Designing a minibinder against cellulose synthase

The target is cellulose synthase, possibly just one domain of it: MPLEIAVNEPDNHSKHIEHYAQRHCSTQWRLFLELVFDELFNSAGKEESSGFWRHIGSRMAIEMPMGECATLESLEKAINEALNLLDWGYVSIIAEHQKMRICHSACPIPGDSQEGIDIGLLAMSALLEGLYKGWLSQQGGDMEVPITCISCNAEQRECTFLYGR

The starting binder is: SLSKEEIKARLRRILGPEDQGALYFVIIADEVAEQASKGNRKFYKNLFDFLERLAVEMLKAQGASPEEIEEFKELMQALWDVSN

This is the structural model for those sequences.
Amino acid sequence: MPLEIAVNEPDNHSKHIEHYAQRHCSTQWRLFLELVFDELFNSAGKEESSGFWRHIGSRMAIEMPMGECATLESLEKAINEALNLLDWGYVSIIAEHQKMRICHSACPIPGDSQEGIDIGLLAMSALLEGLYKGWLSQQGGDMEVPITCISCNAEQRECTFLYGR
Amino acid sequence: SLSKEEIKARLRRILGPEDQGALYFVIIADEVAEQASKGNRKFYKNLFDFLERLAVEMLKAQGASPEEIEEFKELMQALWDVSN
Repeated sequence: MPLEIAVNEPDNHSKHIEHYAQRHCSTQWRLFLELVFDELFNSAGKEESSGFWRHIGSRMAIEMPMGECATLESLEKAINEALNLLDWGYVSIIAEHQKMRICHSACPIPGDSQEGIDIGLLAMSALLEGLYKGWLSQQGGDMEVPITCISCNAEQRECTFLYGR
Repeated sequence: SLSKEEIKARLRRILGPEDQGALYFVIIADEVAEQASKGNRKFYKNLFDFLERLAVEMLKAQGASPEEIEEFKELMQALWDVSN
């Protein structure tokens, strides 16, 4: 049954109601990921755990394929629609000379301690590298061009990814 | 014996076929089993068992019957065996 949307204002009120409904699904996902992040990191260490999460991200892109996006604006919109369903924040995509910058805000980084936050940040940034790589490859992106997390701010829940040399 | 795709579909049905979390769980579990076939098998087996324990606790909290929980465990074993 579709969510009931109370429309008192144009887009803002409807977004709030949909956001609430998506939170319950996303909250279960957040708790699940936190437990798995901790288990993998403590058992395999940084390098192997990051590789695993990058792989998971690429598989998620396959399971949530993106249709053709003719413009940067349509790509940004499509990515944000997928992230909204996951309650994984939102992105702003900025074209730069020969590069593309993906600024991810409200990034879901679980953990209450500094160690848990650091483990979660490593895992989520790797997963998002794989996810964005997979989605961009679907748009015809060159598989040899890397997606790299170039900065993460756990306190502001922001991570920036660079697609390009 | 069941194909990997049928095992995954049955796992999703038990966990909740409309639940995005069920899809993500199956993706992660399948990848753990596949990575175990490529090396570090003891580590990935421990992680796979951990994933099963988490899912069983979630199923219990949702009121799954003992029969559903047993079927889930059998399917998890089958998912592991298909890759290993």

All structures and binding effects described here are computed, not measured.

The first variant makes the binder changes Phe25Gln and Tyr44Phe, and the predicted outcome is a loss against the starting design. Phe25, in the binder's second helix, rests on target Phe32, and Tyr44, in its third, on target Phe52. Glutamine gives up an aromatic contact and phenylalanine drops a hydroxyl. Either could matter, but the variant cannot be placed reliably on the target, so its new contacts are unknown.

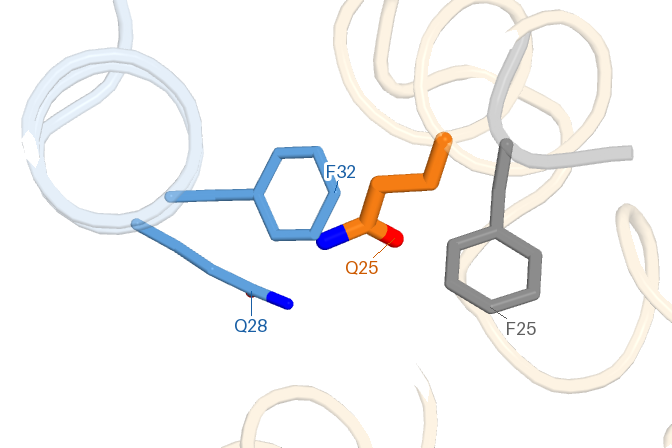
Phe25Gln beside target Gln28 and Phe32, with the old side chain gray, the new one orange and target residues blue. The close-ups each come from a single predicted structure, whose polar contacts are dashed; some don't hold up in repeat predictions, and the text doesn't count them.

With Tyr24Glu and Phe50His, recognition of the target is expected to deteriorate. Binder Tyr24 lies against target Met60 and Leu86, and binder Phe50 against target Leu35, Val36 and Glu39. The new binding geometry is uncertain, but charged or polar replacements probably suit these largely oily surfaces poorly.

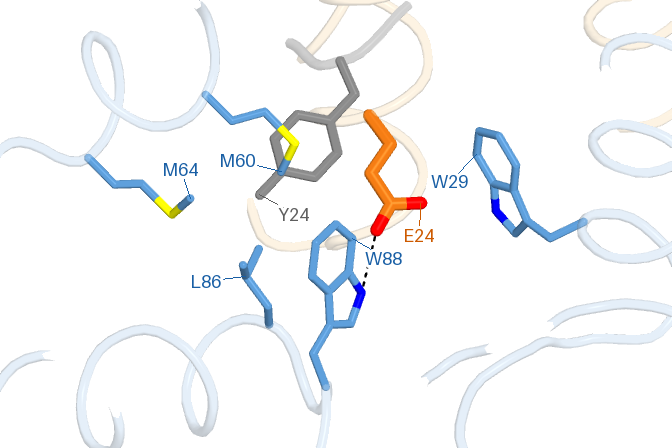
Tyr24Glu with target Trp29, Met60, Met64, Leu86 and Trp88.

Swapping in Asp19Arg and Gly21Lys leaves a weaker predicted binder. Asp19, in a binder loop, has no lasting target contact, and Gly21 only grazes target Trp29. No dependable complex emerges, and these sparse contacts do not explain the loss.

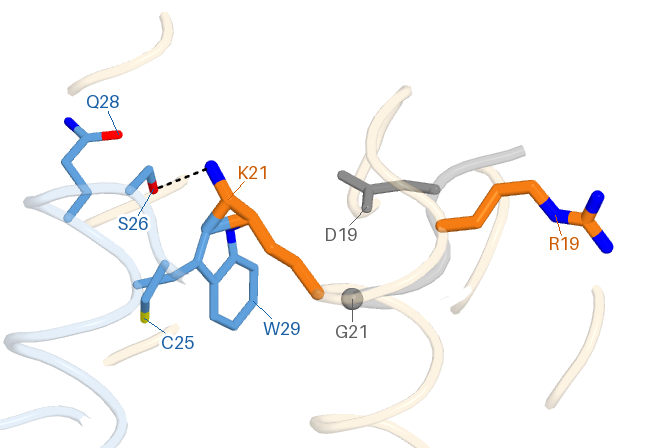
Gly21Lys and Asp19Arg with target Cys25, Ser26, Gln28 and Trp29.

Together, Gln20Phe, Gly21Val and Leu23Glu look highly unfavorable to predicted binding. All lie early in the binder's second helix, where Gln20 and Leu23 have no steady partner and Gly21 just reaches target Trp29. With the variant's placement unresolved, the cause is unclear.

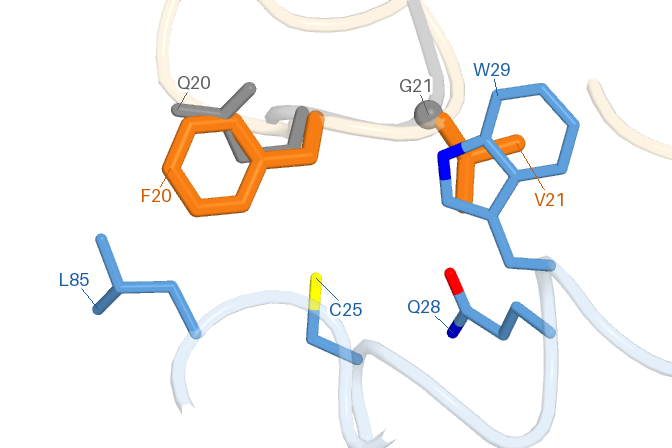
Gln20Phe and Gly21Val, overlaid on the earlier design's pose, with target Cys25, Gln28, Trp29 and Leu85.

The variant carrying Gly21Ile and Leu54Met is predicted to be looser than the best design so far. Binder Leu54 sits against target Phe32 and Leu35. Methionine is also hydrophobic but more flexible, and may fit less snugly. However, no clear binding mode is found, and the isoleucine introduced near target Trp29 could equally be responsible.

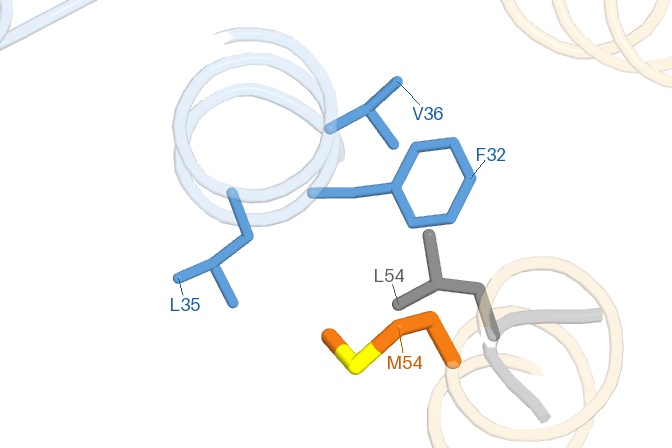
Leu54Met with target Phe32, Leu35 and Val36.

Combining Asp30Tyr, Gln35Thr and Phe50Trp gives much weaker modelled binding. Binder Asp30 forms a salt bridge, a pairing of opposite charges, with target Arg59, which tyrosine cannot reproduce. Tryptophan may be too bulky for Phe50's place against target Leu35, Val36 and Glu39, while binder Gln35 only brushes target Phe52 and His55. The new contacts remain undetermined.

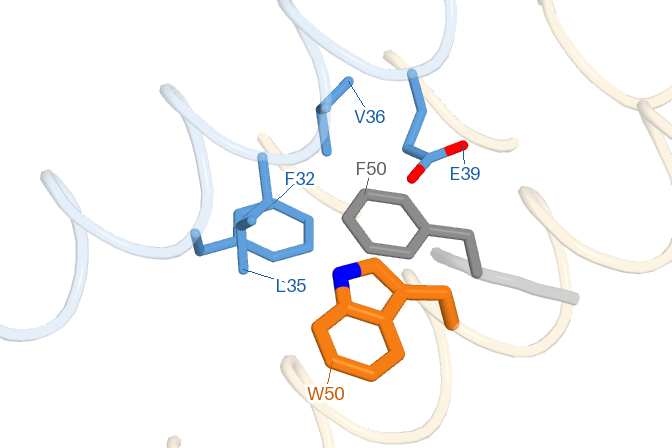
Phe50Trp with target Phe32, Leu35, Val36 and Glu39.

For Lys8Tyr, Phe25Thr and Leu54Met, the computed outcome is a large loss. Replacing Lys8, in the binder's first helix, removes a positive charge near target Arg59, which should ease repulsion. But both other changes alter side chains resting on target Phe32, and disturbing that packing may outweigh any relief. There is no trustworthy pose to check this against.

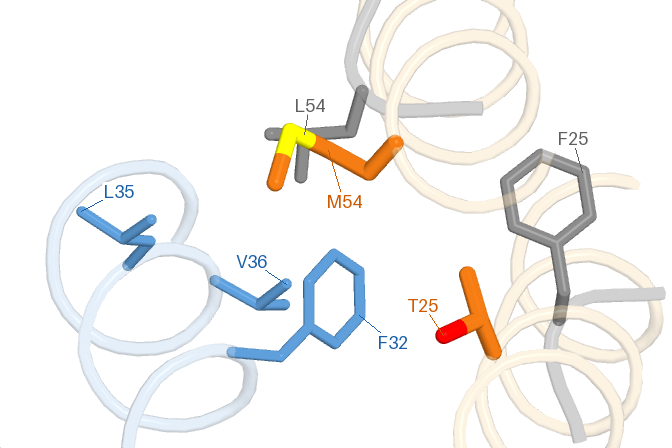
Leu54Met and Phe25Thr with target Phe32, Leu35 and Val36.

If Gly21Ser and Leu51Phe are made, predicted recognition declines. Binder Leu51 nestles against target Phe32 and Val36, where a rigid ring may lack room. Serine adds only a small polar group near target Trp29. The complex is too uncertain to show whether crowding occurs.

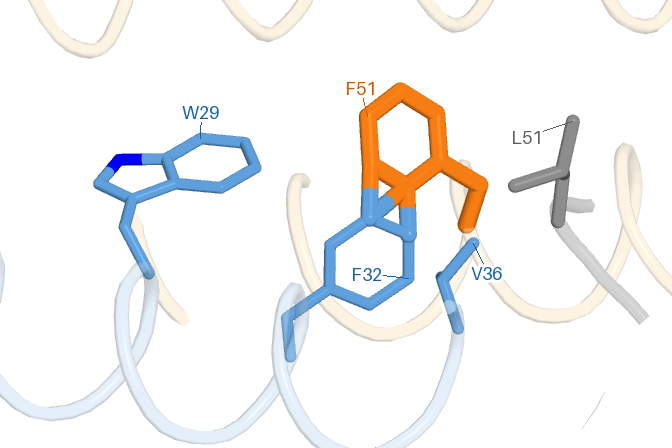
Leu51Phe with target Trp29, Phe32 and Val36.

Introducing Lys8Gly and Asp30Ala is expected to weaken the binder. This removes both the repelling and the attracting charge near target Arg59, and glycine may also loosen the binder's first helix. The variant has no settled position on the target, so the forfeited salt bridge is only a plausible cause.

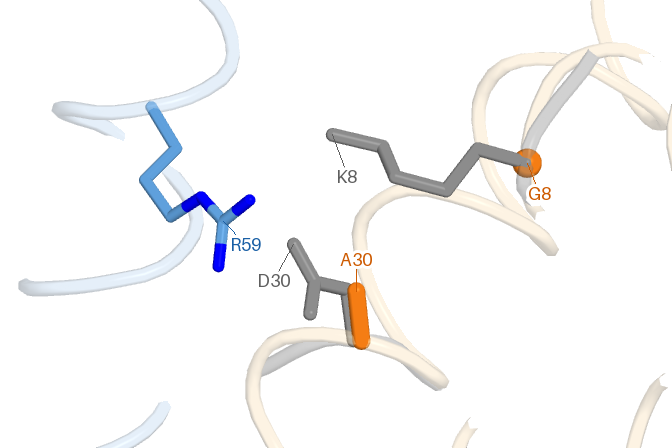
Lys8Gly and Asp30Ala, overlaid on the earlier design's pose, with target Arg59.

Ile27Phe with Ile28Thr appears very unfavorable to modelled binding. Binder Ile27 contacts target Ile56 and Glu63, and binder Ile28 contacts target Trp53 and Ile56. One side chain grows while its neighbor becomes smaller and more polar, which probably spoils the fit around target Ile56, although no reliable arrangement is obtained.

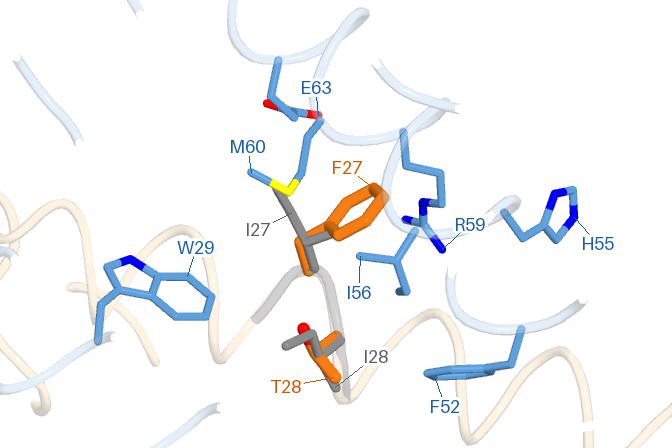
Ile28Thr and Ile27Phe, overlaid on the earlier design's pose, with target residues including Phe52, Ile56, Arg59 and Glu63.

With Phe43Met and Tyr44Val, the binder is predicted to hold less tightly. Its Phe43 covers target Leu40, Ser43 and Ala44, and its Tyr44 meets target Phe52. The replacements cannot be located with confidence, but losing both broad rings would plausibly leave less surface buried.

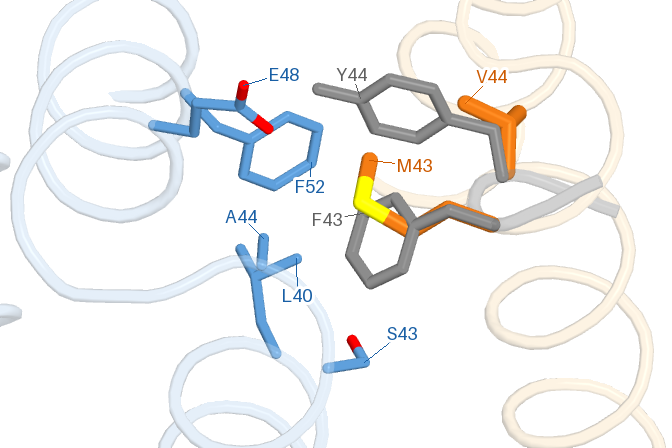
Phe43Met and Tyr44Val with target Leu40, Ser43, Ala44, Glu48 and Phe52.

The pair Ile28Met and Phe43Glu also binds more weakly in the prediction. Methionine changes the shape presented to target Trp53 and Ile56, and glutamate puts a charge where a ring covered target Leu40. Burying charge is usually costly, but the pose is again doubtful. The starting design remains the best design so far.

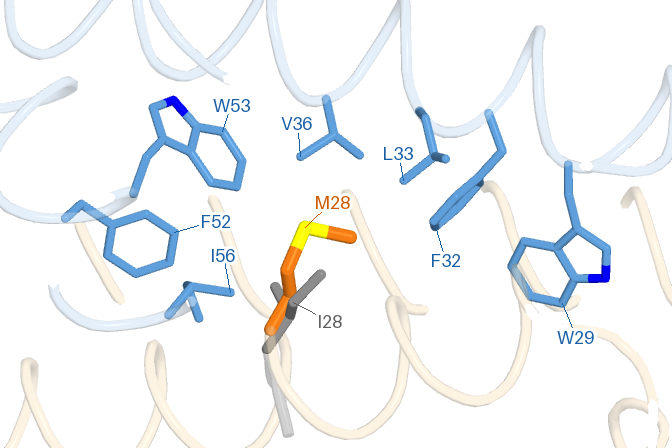
Ile28Met with target residues including Phe52, Trp53 and Ile56.

For Glu31Ala, Leu47Phe and Arg53Asp, the predicted outcome is a gain. Binder Glu31 has a hydrogen bond to target His55 and a salt bridge to target Arg59. Alanine gives up both, along with contact with target Ile56, but still touches target Phe52 and Arg59. Binder Leu47 hardly reaches target Glu39 and Leu40, whereas phenylalanine presses against them and target Phe52. Binder position 53 has no steady partner before or after. Fuller packing may outweigh the lost polar bonds, though no change is tested alone. All three are carried forward.

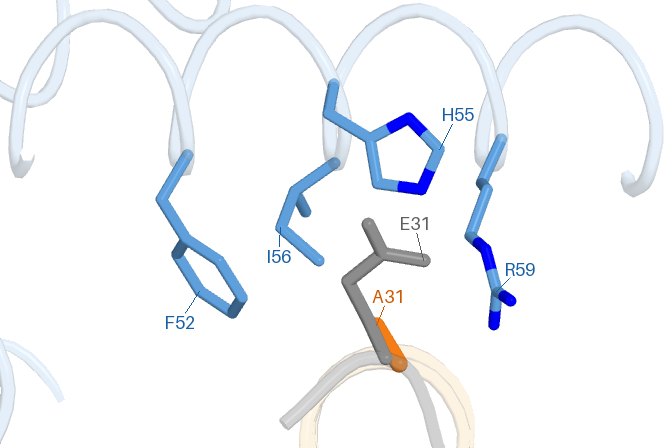
Glu31Ala with target Phe52, His55, Ile56 and Arg59.

Once Gln20Lys and Ala55Met are added, recognition is expected to improve greatly. Binder Gln20 by now touches target Leu86, and lysine extends this to target Leu85, presumably using the hydrocarbon part of its side chain. Binder Ala55 has no steady contact, but methionine reaches target Trp29 and Phe32. Binder Tyr24 also gains target Trp29, while binder Ile28 loses target Phe52. Covering more hydrophobic surface is a likely explanation, and both changes are kept.

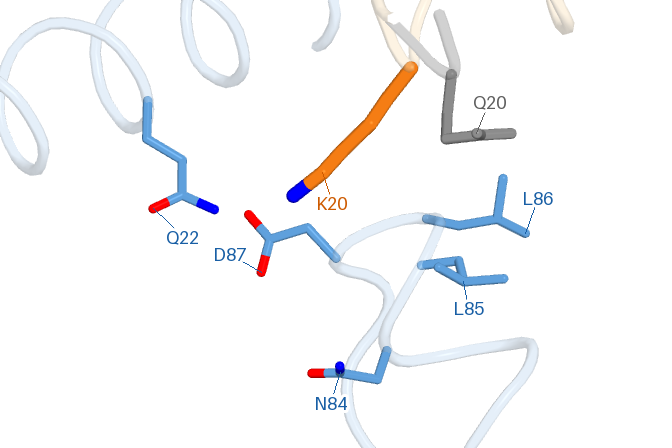
Gln20Lys with target Gln22, Asn84, Leu85, Leu86 and Asp87.

Swapping in Gly21Arg and Val32Ala yields a stronger predicted binder. Where glycine only skims target Trp29, arginine lies against target Ser26, Trp29 and Leu86; its long chain and flat, charged tip are well suited to aromatic surroundings. Alanine at binder position 32 largely withdraws from target Phe52, perhaps making room, since binder Ile28 and Tyr44 now pack there. Tyr44 also gains a hydrogen bond to target Glu48. Despite losing a salt bridge from binder Lys8 to target Glu63 and a contact from binder Asp19 to target Trp29, this becomes the best design so far.

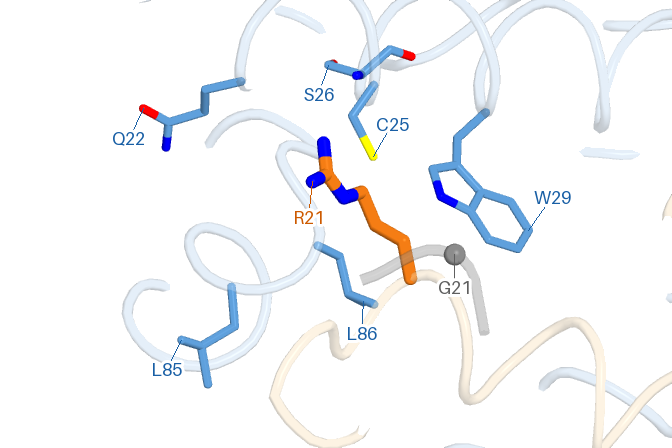
Gly21Arg with target residues including Ser26, Trp29 and Leu86.

Placed in that design, Asp30Gly and Phe47Tyr look strongly unfavorable to predicted binding. Glycine abandons the salt bridge to target Arg59 and may destabilize the binder's second helix. Tyrosine keeps target Glu39, Leu40 and Phe52 and hydrogen-bonds to the backbone of target Val36, but no longer packs against Val36 or Trp53. Elsewhere, binder Lys20 regains target Leu86, while binder Leu23 loses target Met64 and binder Tyr24 loses target Phe32 and Leu33. The new hydrogen bond apparently cannot repay these losses.

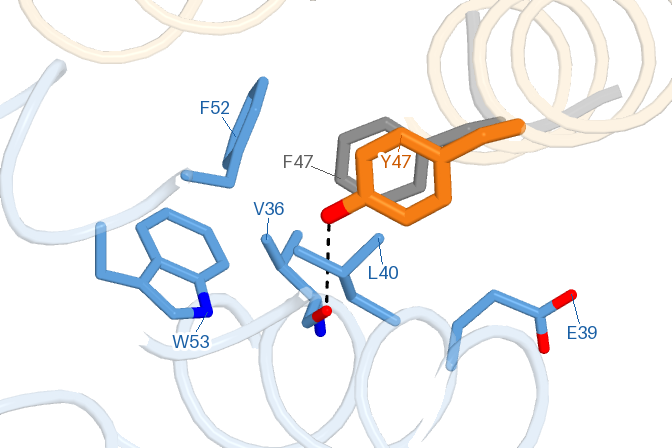
Phe47Tyr with target Val36, Glu39, Leu40, Phe52 and Trp53.

The variant with Leu23Tyr and Phe50Met is computed to be far looser than the best design so far. Binder Leu23 contacts target Glu63 and Met64, but tyrosine keeps only Glu63. Methionine at binder position 50 retains target Val36 and Glu39 but loses Leu35. Binder Lys20 also leaves target Leu85, and binder Tyr24 leaves target Trp29 and Phe32, suggesting that altered shapes disturb packing well beyond their own positions.

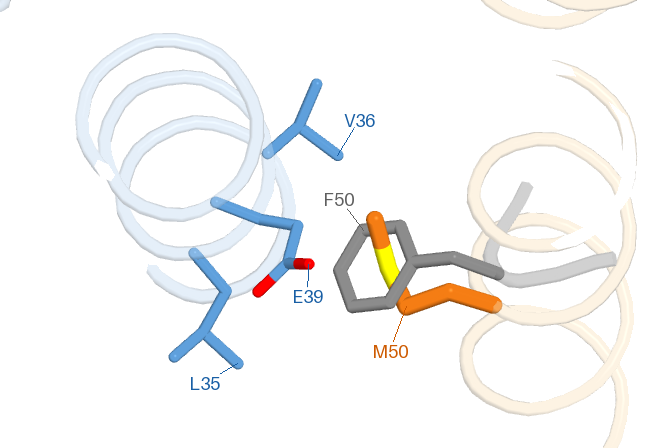
Phe50Met with target Leu35, Val36 and Glu39.

With Ala9Arg, Lys20Leu and Gln35Ala, modelled binding is weaker than in the best design so far. Binder position 9 has no steady target contact either way. Leucine at binder position 20 touches target Leu86 as well as Leu85, but binder Gln35's contact with target Phe52 disappears, and binder Tyr24 loses target Phe32. Those aromatic contacts may be worth more than the one gained.

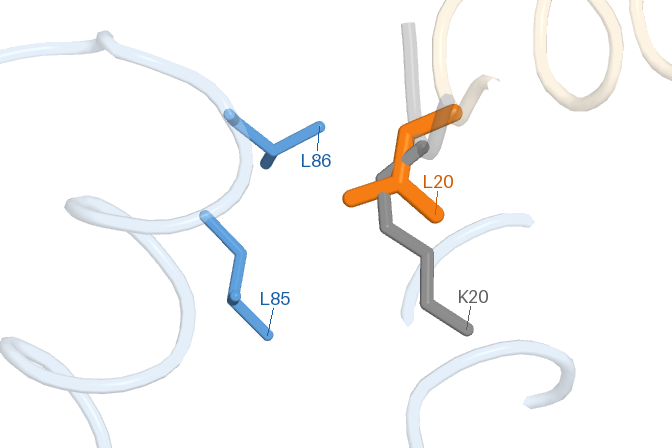
Lys20Leu with target Leu85 and Leu86.

The best design overall carries Gln20Lys, Gly21Arg, Glu31Ala, Val32Ala, Leu47Phe, Arg53Asp and Ala55Met. It is predicted to bind far better than the start, with a confidently modelled interface.

Its sequence is: SLSKEEIKARLRRILGPEDKRALYFVIIADAAAEQASKGNRKFYKNFFDFLEDLMVEMLKAQGASPEEIEEFKELMQALWDVSN

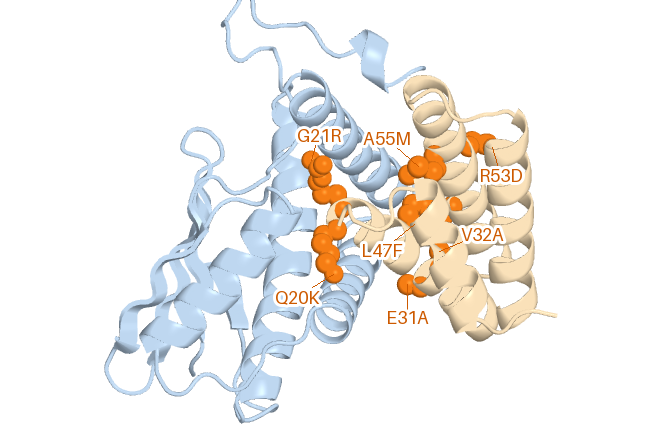
The final complex, with the target pale blue, the binder pale orange and side chains that differ from the start as orange spheres.

The predictions favor a binder whose second and third helices cover the target's hydrophobic face closely. Around target Trp29 and Phe32, they favor aromatic rings at binder positions 24 and 25, leucine at 54 and methionine at 55, with arginine at 21 and lysine at 20 extending toward target Leu85 and Leu86. Binder Leu23, Ile27 and Ile28 supply branched hydrophobic side chains along the stretch from target Phe52 to Met64. Phenylalanines at binder positions 43, 47 and 50, with Leu51, cover target Leu35 to Ala44, and small alanines at 31 and 32 are accommodated beside target Phe52.

The favored polar contacts are binder Asp30 and Glu34 with target Arg59, binder Tyr44 with target Glu48, and binder Gln62 with target Gln28. The predictions argue against removing Asp30, putting polar or charged groups in place of the packed hydrophobic residues, or reshaping snug side chains such as Phe50. Because every variant combines changes, these preferences are inferences about the set of positions, and none is established for one residue alone.